# Interface review of an antibody Fv against a Eubacteriales DUF1653 domain-containing protein

Target, the DUF1653 domain-containing protein: MREVVVNRLYRHFKGNFYYVKDVAQHTETGEMMVVYQAMYGGYGTFVRPVDMFLEEVDPEREDNVTGQKYRFELYEK

Starting Fv: VH: QVQLVQSGAEVKKPGASVKVSCKAFGYTFTDYRIHWVRQAPGQGLEWVGWINPKFDITRYAQKFQGRVTMTRDTSISTAYMELSRLRSDDTAVYYCARLPDNPANTALAYWGQGTMVTVSS VL: DIQMTQSPSSVSASVGDRVTIACQASQSVDDELNWYQQRPGKAPQLLIYKADNLQSGVPSRFSGSGSGTDFTLTINSLQPEDFATYYCQQNEYEPRTFGGGTKLEIK

Folding the sequences together gives this model.
């Protein structure tokens, strides 16, 4: 199982890039959340549960334009 | 111009099956998936699934698994959605839809006119 | 599944008014939020895709904003043809899910 790598760039399966800033605990639910920022548009900052961030994506999704296995893939360049 | 034309209204009894067709015009049928969305009277929209007509690959919302079958006939550019073991709460307008040509836009841009399916005793 | 909550469920307004409609997702959908208009007896029509992009042929009085979980559709200077039901829809996660709709009625 993959772990979230903070202070790194990730590519979403639709082709856009996001910067992972941190992993934090949601005080109301106890869930661990990925804090990440879009590297396009308004540069919004979002949160999502770690398991939803790390999940695999259906390879047959019409919009899986990168062909990648993961919803967010660690960018190694 | 892209157009999706659906089969006519159906009235069915509980326990029966219904098969709705969606004929595509104005584009290469096998290049785009056909999505199916339904709407019960006075209610919102509910995604049912899609078929990739090129490879005959399907995906269904979990709610419909086991009752829905999507097929196609590429020789007549037509997609089909069949729903079995009908219940009264399957009464809805069933739409087919397609994504636009722009790959950055994944919204449902082209819609059929809808097919009313009524399930009643 | 991602739950989409629209508010209000209905709104009464006059021609020329400005109306805002809200949509909230149960989890972040980033910018993958679309808006549709549906007139009675007709199929939905795409208005806005990816939160704030106007679909070709849609009048500029329509605009979208928001990201993450909170989104807004704004209609400036309502016209008679704008009285319809509006739906938001997310496509970050399958299944695609729609809001419950907002019916815009003439006052």
């Amino acid at each position: 199982m993959r772990e979230v790598v903070v202070n790194r760039l990730y590519r979403h399966f639709k082709g856009n890039f996001y910067y992972v800033k941190d992993v934090a605990q949601h005080t109301e639910t106890g869930e661990m959340m990925v804090v990440y920022q879009a590297m396009y548009g308004g540069y919004g900052t979002f949160v999502r549960p770690v398991d939803m961030f790390l999940e695999e994506v259906d390879p047959e999704r019409e919009d899986n334009v990168t062909g990648q296995k993961y919803r967010f893939e660690l960018y190694e360049k | 111009q892209v157009q999706l034309v659906q089969s006519g209204a159906e009235v069915k009894k509980p326990g029966a099956s219904v098969k709705v067709s969606c004929k595509a015009f104005g584009y290469t049928f096998t290049d785009y998936r056909i999505h199916w969305v339904r709407q019960a009277p006075g209610q919102g929209l509910e995604w049912v699934g899609w078929i990739n007509p090129k490879f005959d690959i399907t995906r269904y919302a979990q709610k419909f698994q086991g009752r829905v079958t999507m097929t196609r006939d590429t020789s007549i550019s037509t997609a089909y959605m069949e729903l079995s073991r009908l219940r009264s709460d399957d009464t809805a307008v069933y739409y087919c839809a397609r994504l636009p040509d722009n790959p950055a836009n994944t919204a449902l841009a082209y819609w059929g006119q809808g097919t009313m399916v009524t399930v009643s005793s | 599944d991602i739950q989409m909550t629209q508010s209000p469920s209905s709104v009464s307004a006059s021609v020329g008014d400005r109306v805002t409609i809200a949509c909230q997702a149960s989890q972040s959908v980033d910018d993958e939020l679309n808006w549709y208009q549906q007139r009675p007896g007709k199929a939905p029509q795409l208005l806005i895709y990816k939160a704030d992009n106007l679909q070709s042929g849609v009048p500029s009085r329509f605009s979208g904003s928001g990201s993450g979980t909170d989104f807004t559709l704004t209609i400036n200077s309502l016209q008679p043809e704008d009285f319809a039901t509006y739906y938001c829809q997310q496509n970050e996660y399958e299944p695609r899910t729609f809001g419950g709709g907002t019916k815009l009625e003439i006052k």

Binder residues carry the prefix H: (heavy chain) or L: (light chain), and target residues have none. Numbering runs sequentially along each chain.

The site had two chemically distinct parts. The heavy chain faced an acidic loop containing D58, E60, E62 and D63. The light chain met the basic residues K14, R48, R61 and R71, along with a surface formed by Y18, Y36, Y40, F46 and M52.

All structures and outcomes here come from computation, not from measurement. Each design was built on, and compared with, the best one up to that point, called the parent sequence.

## CDR-L3 near K14 and R61

Against the starting sequence, L:N91D was predicted to win on binding. The asparagine had hydrogen-bonded to D63. Aspartate kept the backbone hydrogen bonds to K14 and R61 and added a salt bridge to K14, which also gained a hydrogen bond from H:T106. Pairing with the lysine apparently outweighed placing a negative charge near D63. The mutation was carried forward.

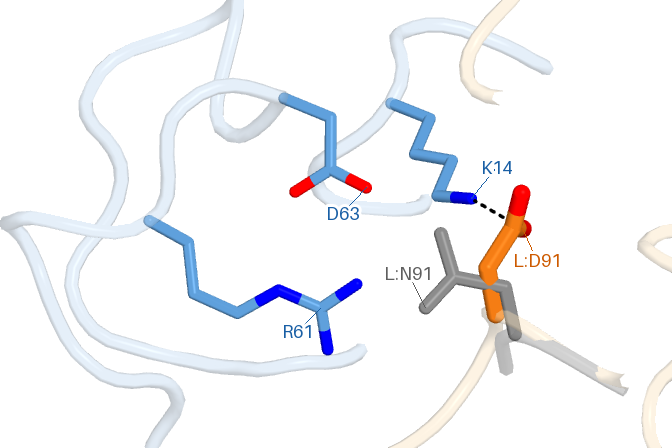
L:N91D with K14, R61 and D63, showing the old side chain in gray, the new one in orange and target residues in blue. The close-ups each come from a single predicted structure, whose polar contacts are dashed; the discussion ignores those that don't recur across predictions.

With L:D91S/L:E94I in place, predicted binding fell sharply. Serine could not supply the charge that had paired with K14, and isoleucine replaced a glutamate lying against R61, near D58. The complex could not be modelled reliably, leaving each mutation's share of the loss unclear.

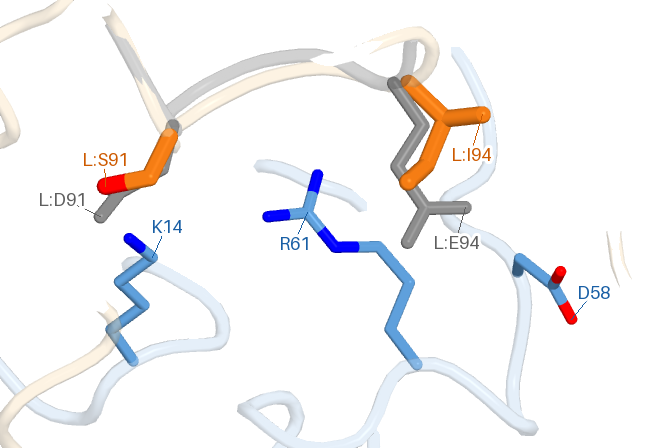
L:D91S/L:E94I superimposed on the parent pose, with K14, D58 and R61.

## The acidic loop and the surrounding CDRs

The H:R59K/H:T106Q variant showed greatly reduced binding in the prediction. In the parent, H:R59 formed a salt bridge with D58 and rested against E60, while H:T106 hydrogen-bonded to K14 and touched D63. No dependable pose emerged. The shorter lysine or the longer glutamine may have fitted poorly, even though charge was conserved.

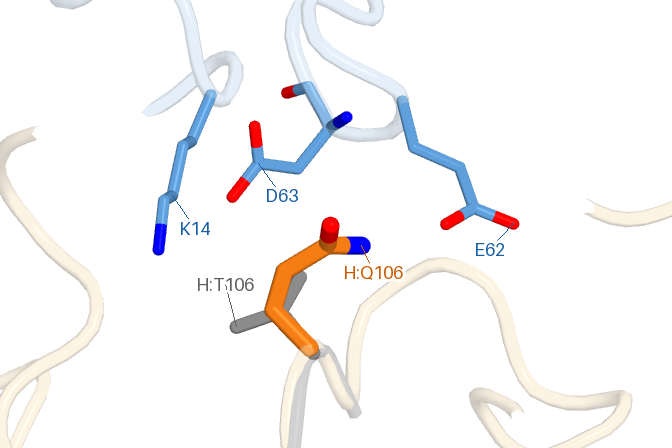
H:T106Q overlaid on the parent pose, with K14, E62 and D63.

For this binder, H:I57L/H:R59W was predicted to hinder binding severely. Both original residues had touched E60, and H:R59 had paired with D58, but neither replacement held a stable contact. H:W50 also lost E60, and H:R33, though now touching R61, lost its E60 salt bridge and its backbone hydrogen bond to E62. Together the mutations seem to have loosened the hold on the acidic loop.

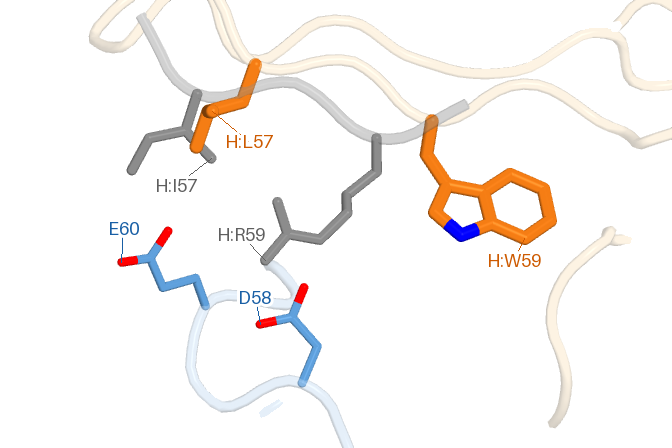
H:I57L/H:R59W with D58 and E60.

With H:R33H, affinity was expected to decrease steeply. Arginine had formed a salt bridge with E60, hydrogen-bonded to that residue's backbone and lain against E62. Histidine is shorter and mostly neutral, so it may have filled this space poorly, although there was no trustworthy model to confirm that.

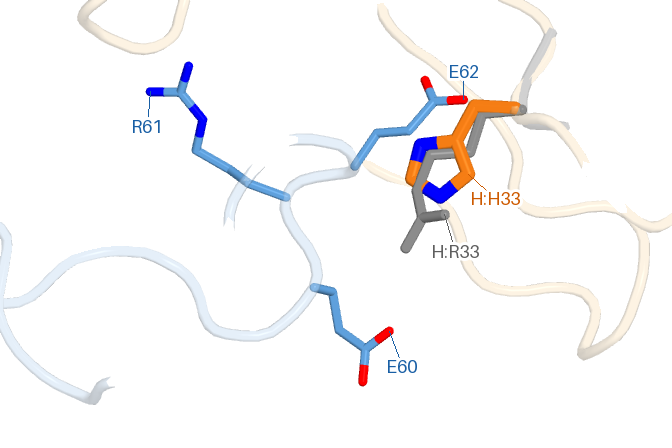
H:R33H placed on the parent pose, with E60, R61 and E62.

The H:Y32H/L:E94I variant's computed affinity decreased greatly. H:Y32 had only grazed E62, whereas L:E94 had lain against R61. The variant could not be placed with confidence. Its overlap with the earlier L:D91S/L:E94I design cast suspicion on the isoleucine without isolating it.

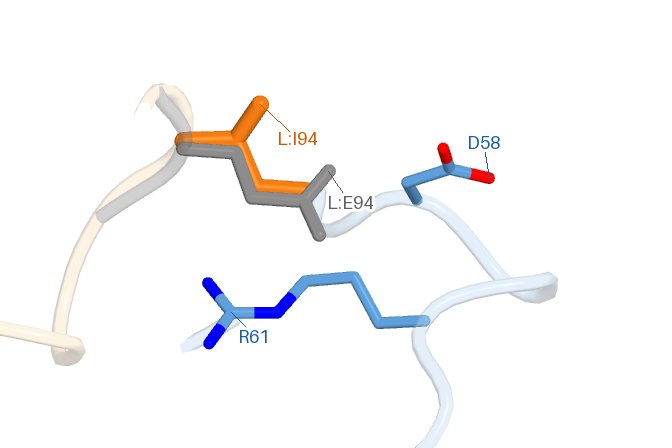
L:E94I superimposed on the parent pose, with D58 and R61.

Against the parent sequence, H:L108G was predicted to lose heavily on binding. This CDR-H3 leucine had no persistent target contact, and the variant gave no reliable pose, so contacts did not explain the result. Glycine may have removed internal support or made the loop too flexible.

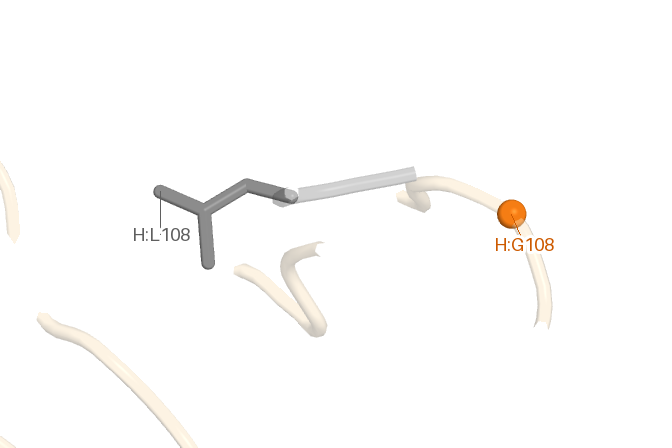
H:L108G overlaid on the parent pose, with no target residue near enough to draw.

With H:Y32H/H:F55K in place, modelled binding rose. Histidine only brushed E62, as tyrosine had. In CDR-H2, lysine formed a salt bridge with E60 where phenylalanine had made no lasting contact. That charge pair was a plausible source of the gain, but neither mutation was tested alone. Both entered the parent sequence.

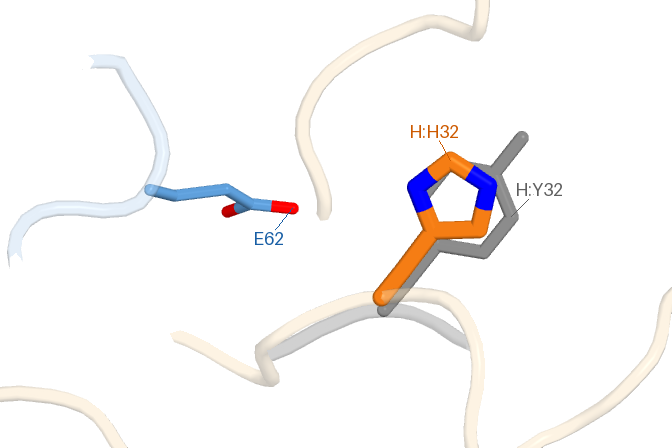
H:Y32H with E62.

## Around R61 and the basic patch

The L:E94I variant showed much weaker predicted binding. Isoleucine still touched R61 and removed the like-charge approach to D58, which might have seemed helpful. The mutation stood alone here, suggesting that a branched hydrophobic side chain suited these charged surroundings poorly.

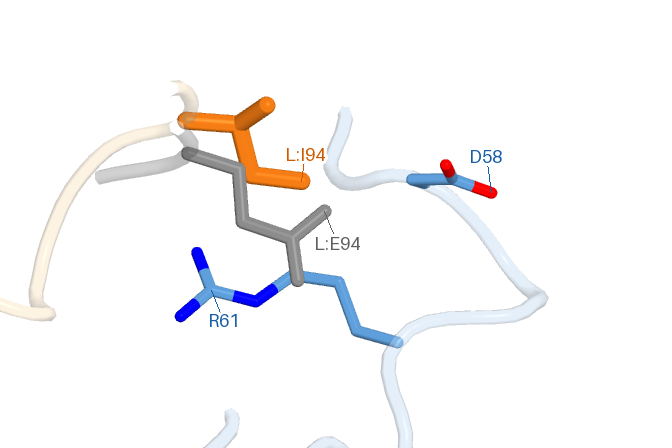
L:E94I with D58 and R61.

L:E32D/L:E94I strongly hindered binding in the model. The shorter aspartate in CDR-L1 preserved both the contact and the salt bridge with K14, and isoleucine again lay against R61. L:E94I could account for the loss by itself, so the effect of L:E32D remained unresolved.

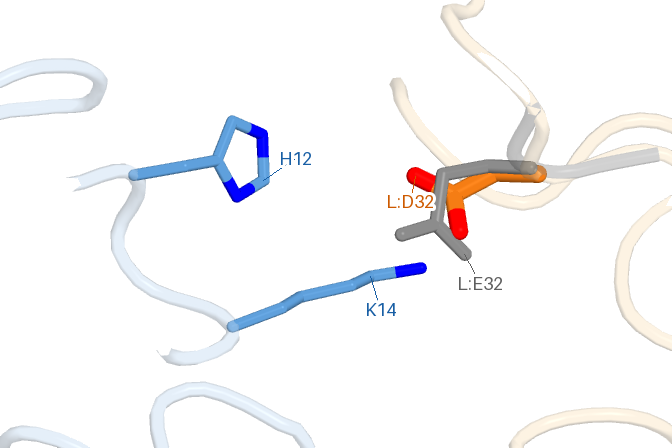
L:E32D with H12 and K14.

With H:R33Y/L:E94G, affinity was expected to stay about level. Tyrosine preserved the arginine's hydrogen bonds involving E60 and E62 and lay against R61 and E62. Glycine scarcely reached R61, while L:K50 gained contact with Y40. Neither original side chain appeared indispensable, although a gain at one position could have masked a loss at the other. The parent sequence was retained.

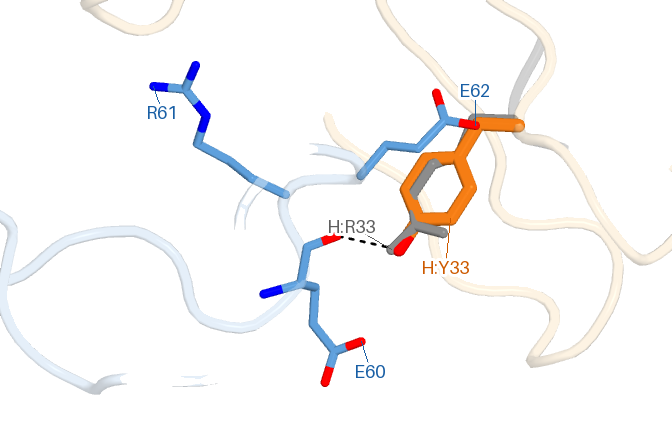
H:R33Y with E60, R61 and E62.

The H:H32Y/L:E92N variant's predicted affinity dropped sharply. The restored tyrosine, like the histidine, made only glancing contact with E62. Asparagine hydrogen-bonded to R48 and R71 and kept the backbone bonds to R61 and R71, but gave up the glutamate's salt bridges to R48 and R71 and its hydrogen bond to H12. The missing charge was the likelier cause, though the reversion may have contributed.

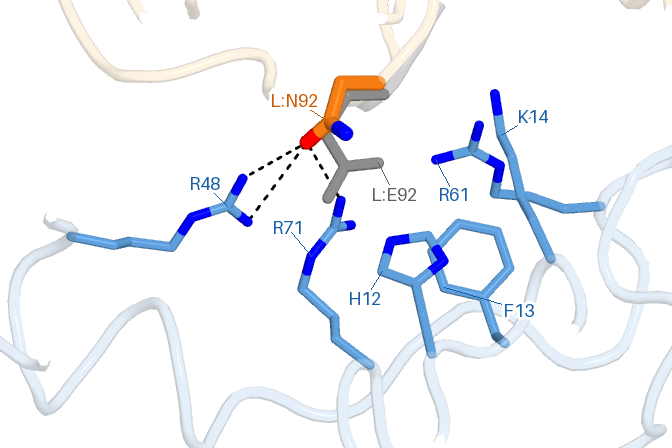
L:E92N with H12, F13, K14, R48, R61 and R71.

Against the parent sequence, L:Y93K was predicted to lose on binding. Tyrosine had hydrogen-bonded to R48 and nestled against R48, M52 and R71. Lysine kept M52 and gained a salt bridge with E55, which apparently did not repay the loss of the ring's contacts with the arginines.

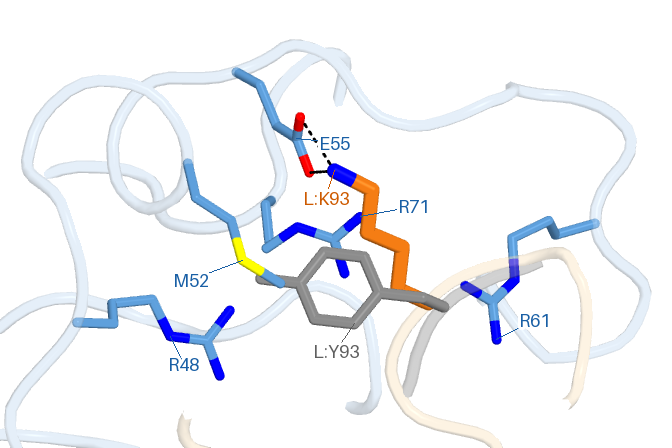
L:Y93K with R48, M52, E55, R61 and R71.

## The CDR-H3 and CDR-L3 contacts

With H:P103V/H:T106S in place, computed binding rose. Valine reached E62, whereas proline had made no consistent contact. Serine stayed against D63 and hydrogen-bonded to it, in place of the threonine's bond to K14. Elsewhere, H:H32 gained a hydrogen bond to E62, and L:D91 no longer sat close to the like charge of D63. The pair may have improved the fit to the acidic loop, and both were carried forward without separate tests.

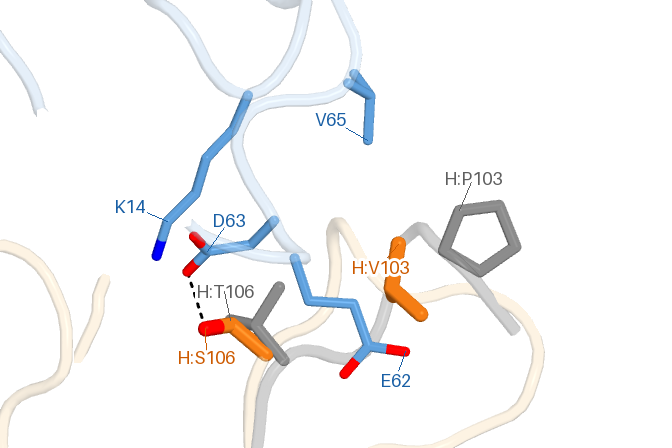
H:P103V/H:T106S with K14, E62, D63 and V65.

The L:E92H variant showed far weaker modelled binding. Histidine hydrogen-bonded to R48 and kept the backbone bonds, but lost H12 and the salt bridges to R48 and R71. H:R33 regained its E60 salt bridge and H:H35 replaced H:H32 in bonding to E62. However, light-chain contacts from L:Q27 to M52 and L:D30 to Y18 disappeared, and L:D91 again approached D63. As with asparagine, hydrogen bonding seemed a poor substitute for negative charge.

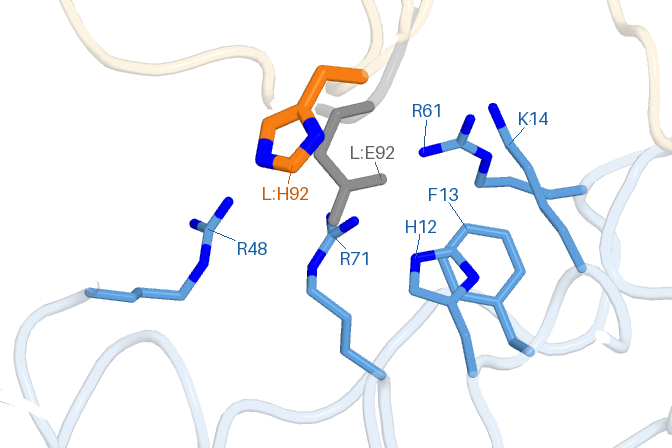
L:E92H with H12, F13, K14, R48, R61 and R71.

## The whole interface

The best design combined L:N91D, H:Y32H/H:F55K and H:P103V/H:T106S. It was predicted to bind far better than the starting Fv, and its interface was modelled with confidence.

Its sequence: VH: QVQLVQSGAEVKKPGASVKVSCKAFGYTFTDHRIHWVRQAPGQGLEWVGWINPKKDITRYAQKFQGRVTMTRDTSISTAYMELSRLRSDDTAVYYCARLPDNVANSALAYWGQGTMVTVSS VL: DIQMTQSPSSVSASVGDRVTIACQASQSVDDELNWYQQRPGKAPQLLIYKADNLQSGVPSRFSGSGSGTDFTLTINSLQPEDFATYYCQQDEYEPRTFGGGTKLEIK

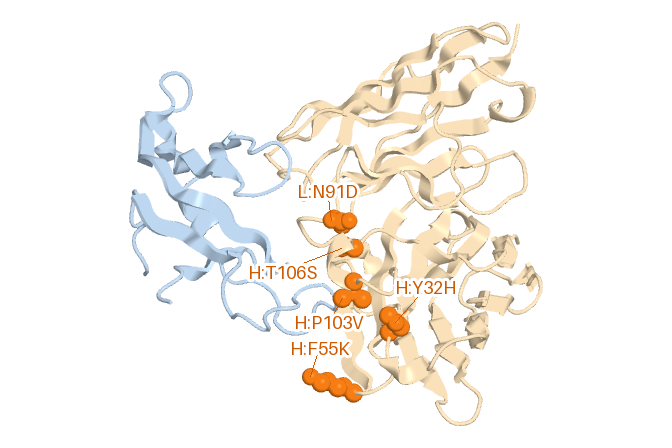
The final complex, with the target in pale blue, the binder in pale orange and side chains that differ from the start as orange spheres.

On the basic patch, the predictions favored acidic light-chain residues: L:D91 alongside L:E32 at K14, and L:E92 at R48 and R71. They also preferred aromatic L:Y93 to lysine, and L:E94, which paired with R61 in the final model, to isoleucine.

On the acidic loop, they favored a heavy chain combining positive charges (H:K55 at E60, H:R59 at D58), hydrogen-bonding groups (H:H32 at E62, H:S106 at D63) and nonpolar contacts (H:W50 and H:I57 at E60, H:V103 at E62). Support for these came from paired mutations or from contacts alone. Position H:33 appeared to need a long or large side chain able to reach the E60 backbone, either arginine or, together with L:E94G, tyrosine.

The predictions argued against removing the charge at L:92, and against isoleucine at L:94, lysine at L:93, histidine at H:33 and glycine at H:108, even though that last position lay outside the contact surface. Replacing H:R59 also warranted caution, since both designs that did so were predicted to bind far worse.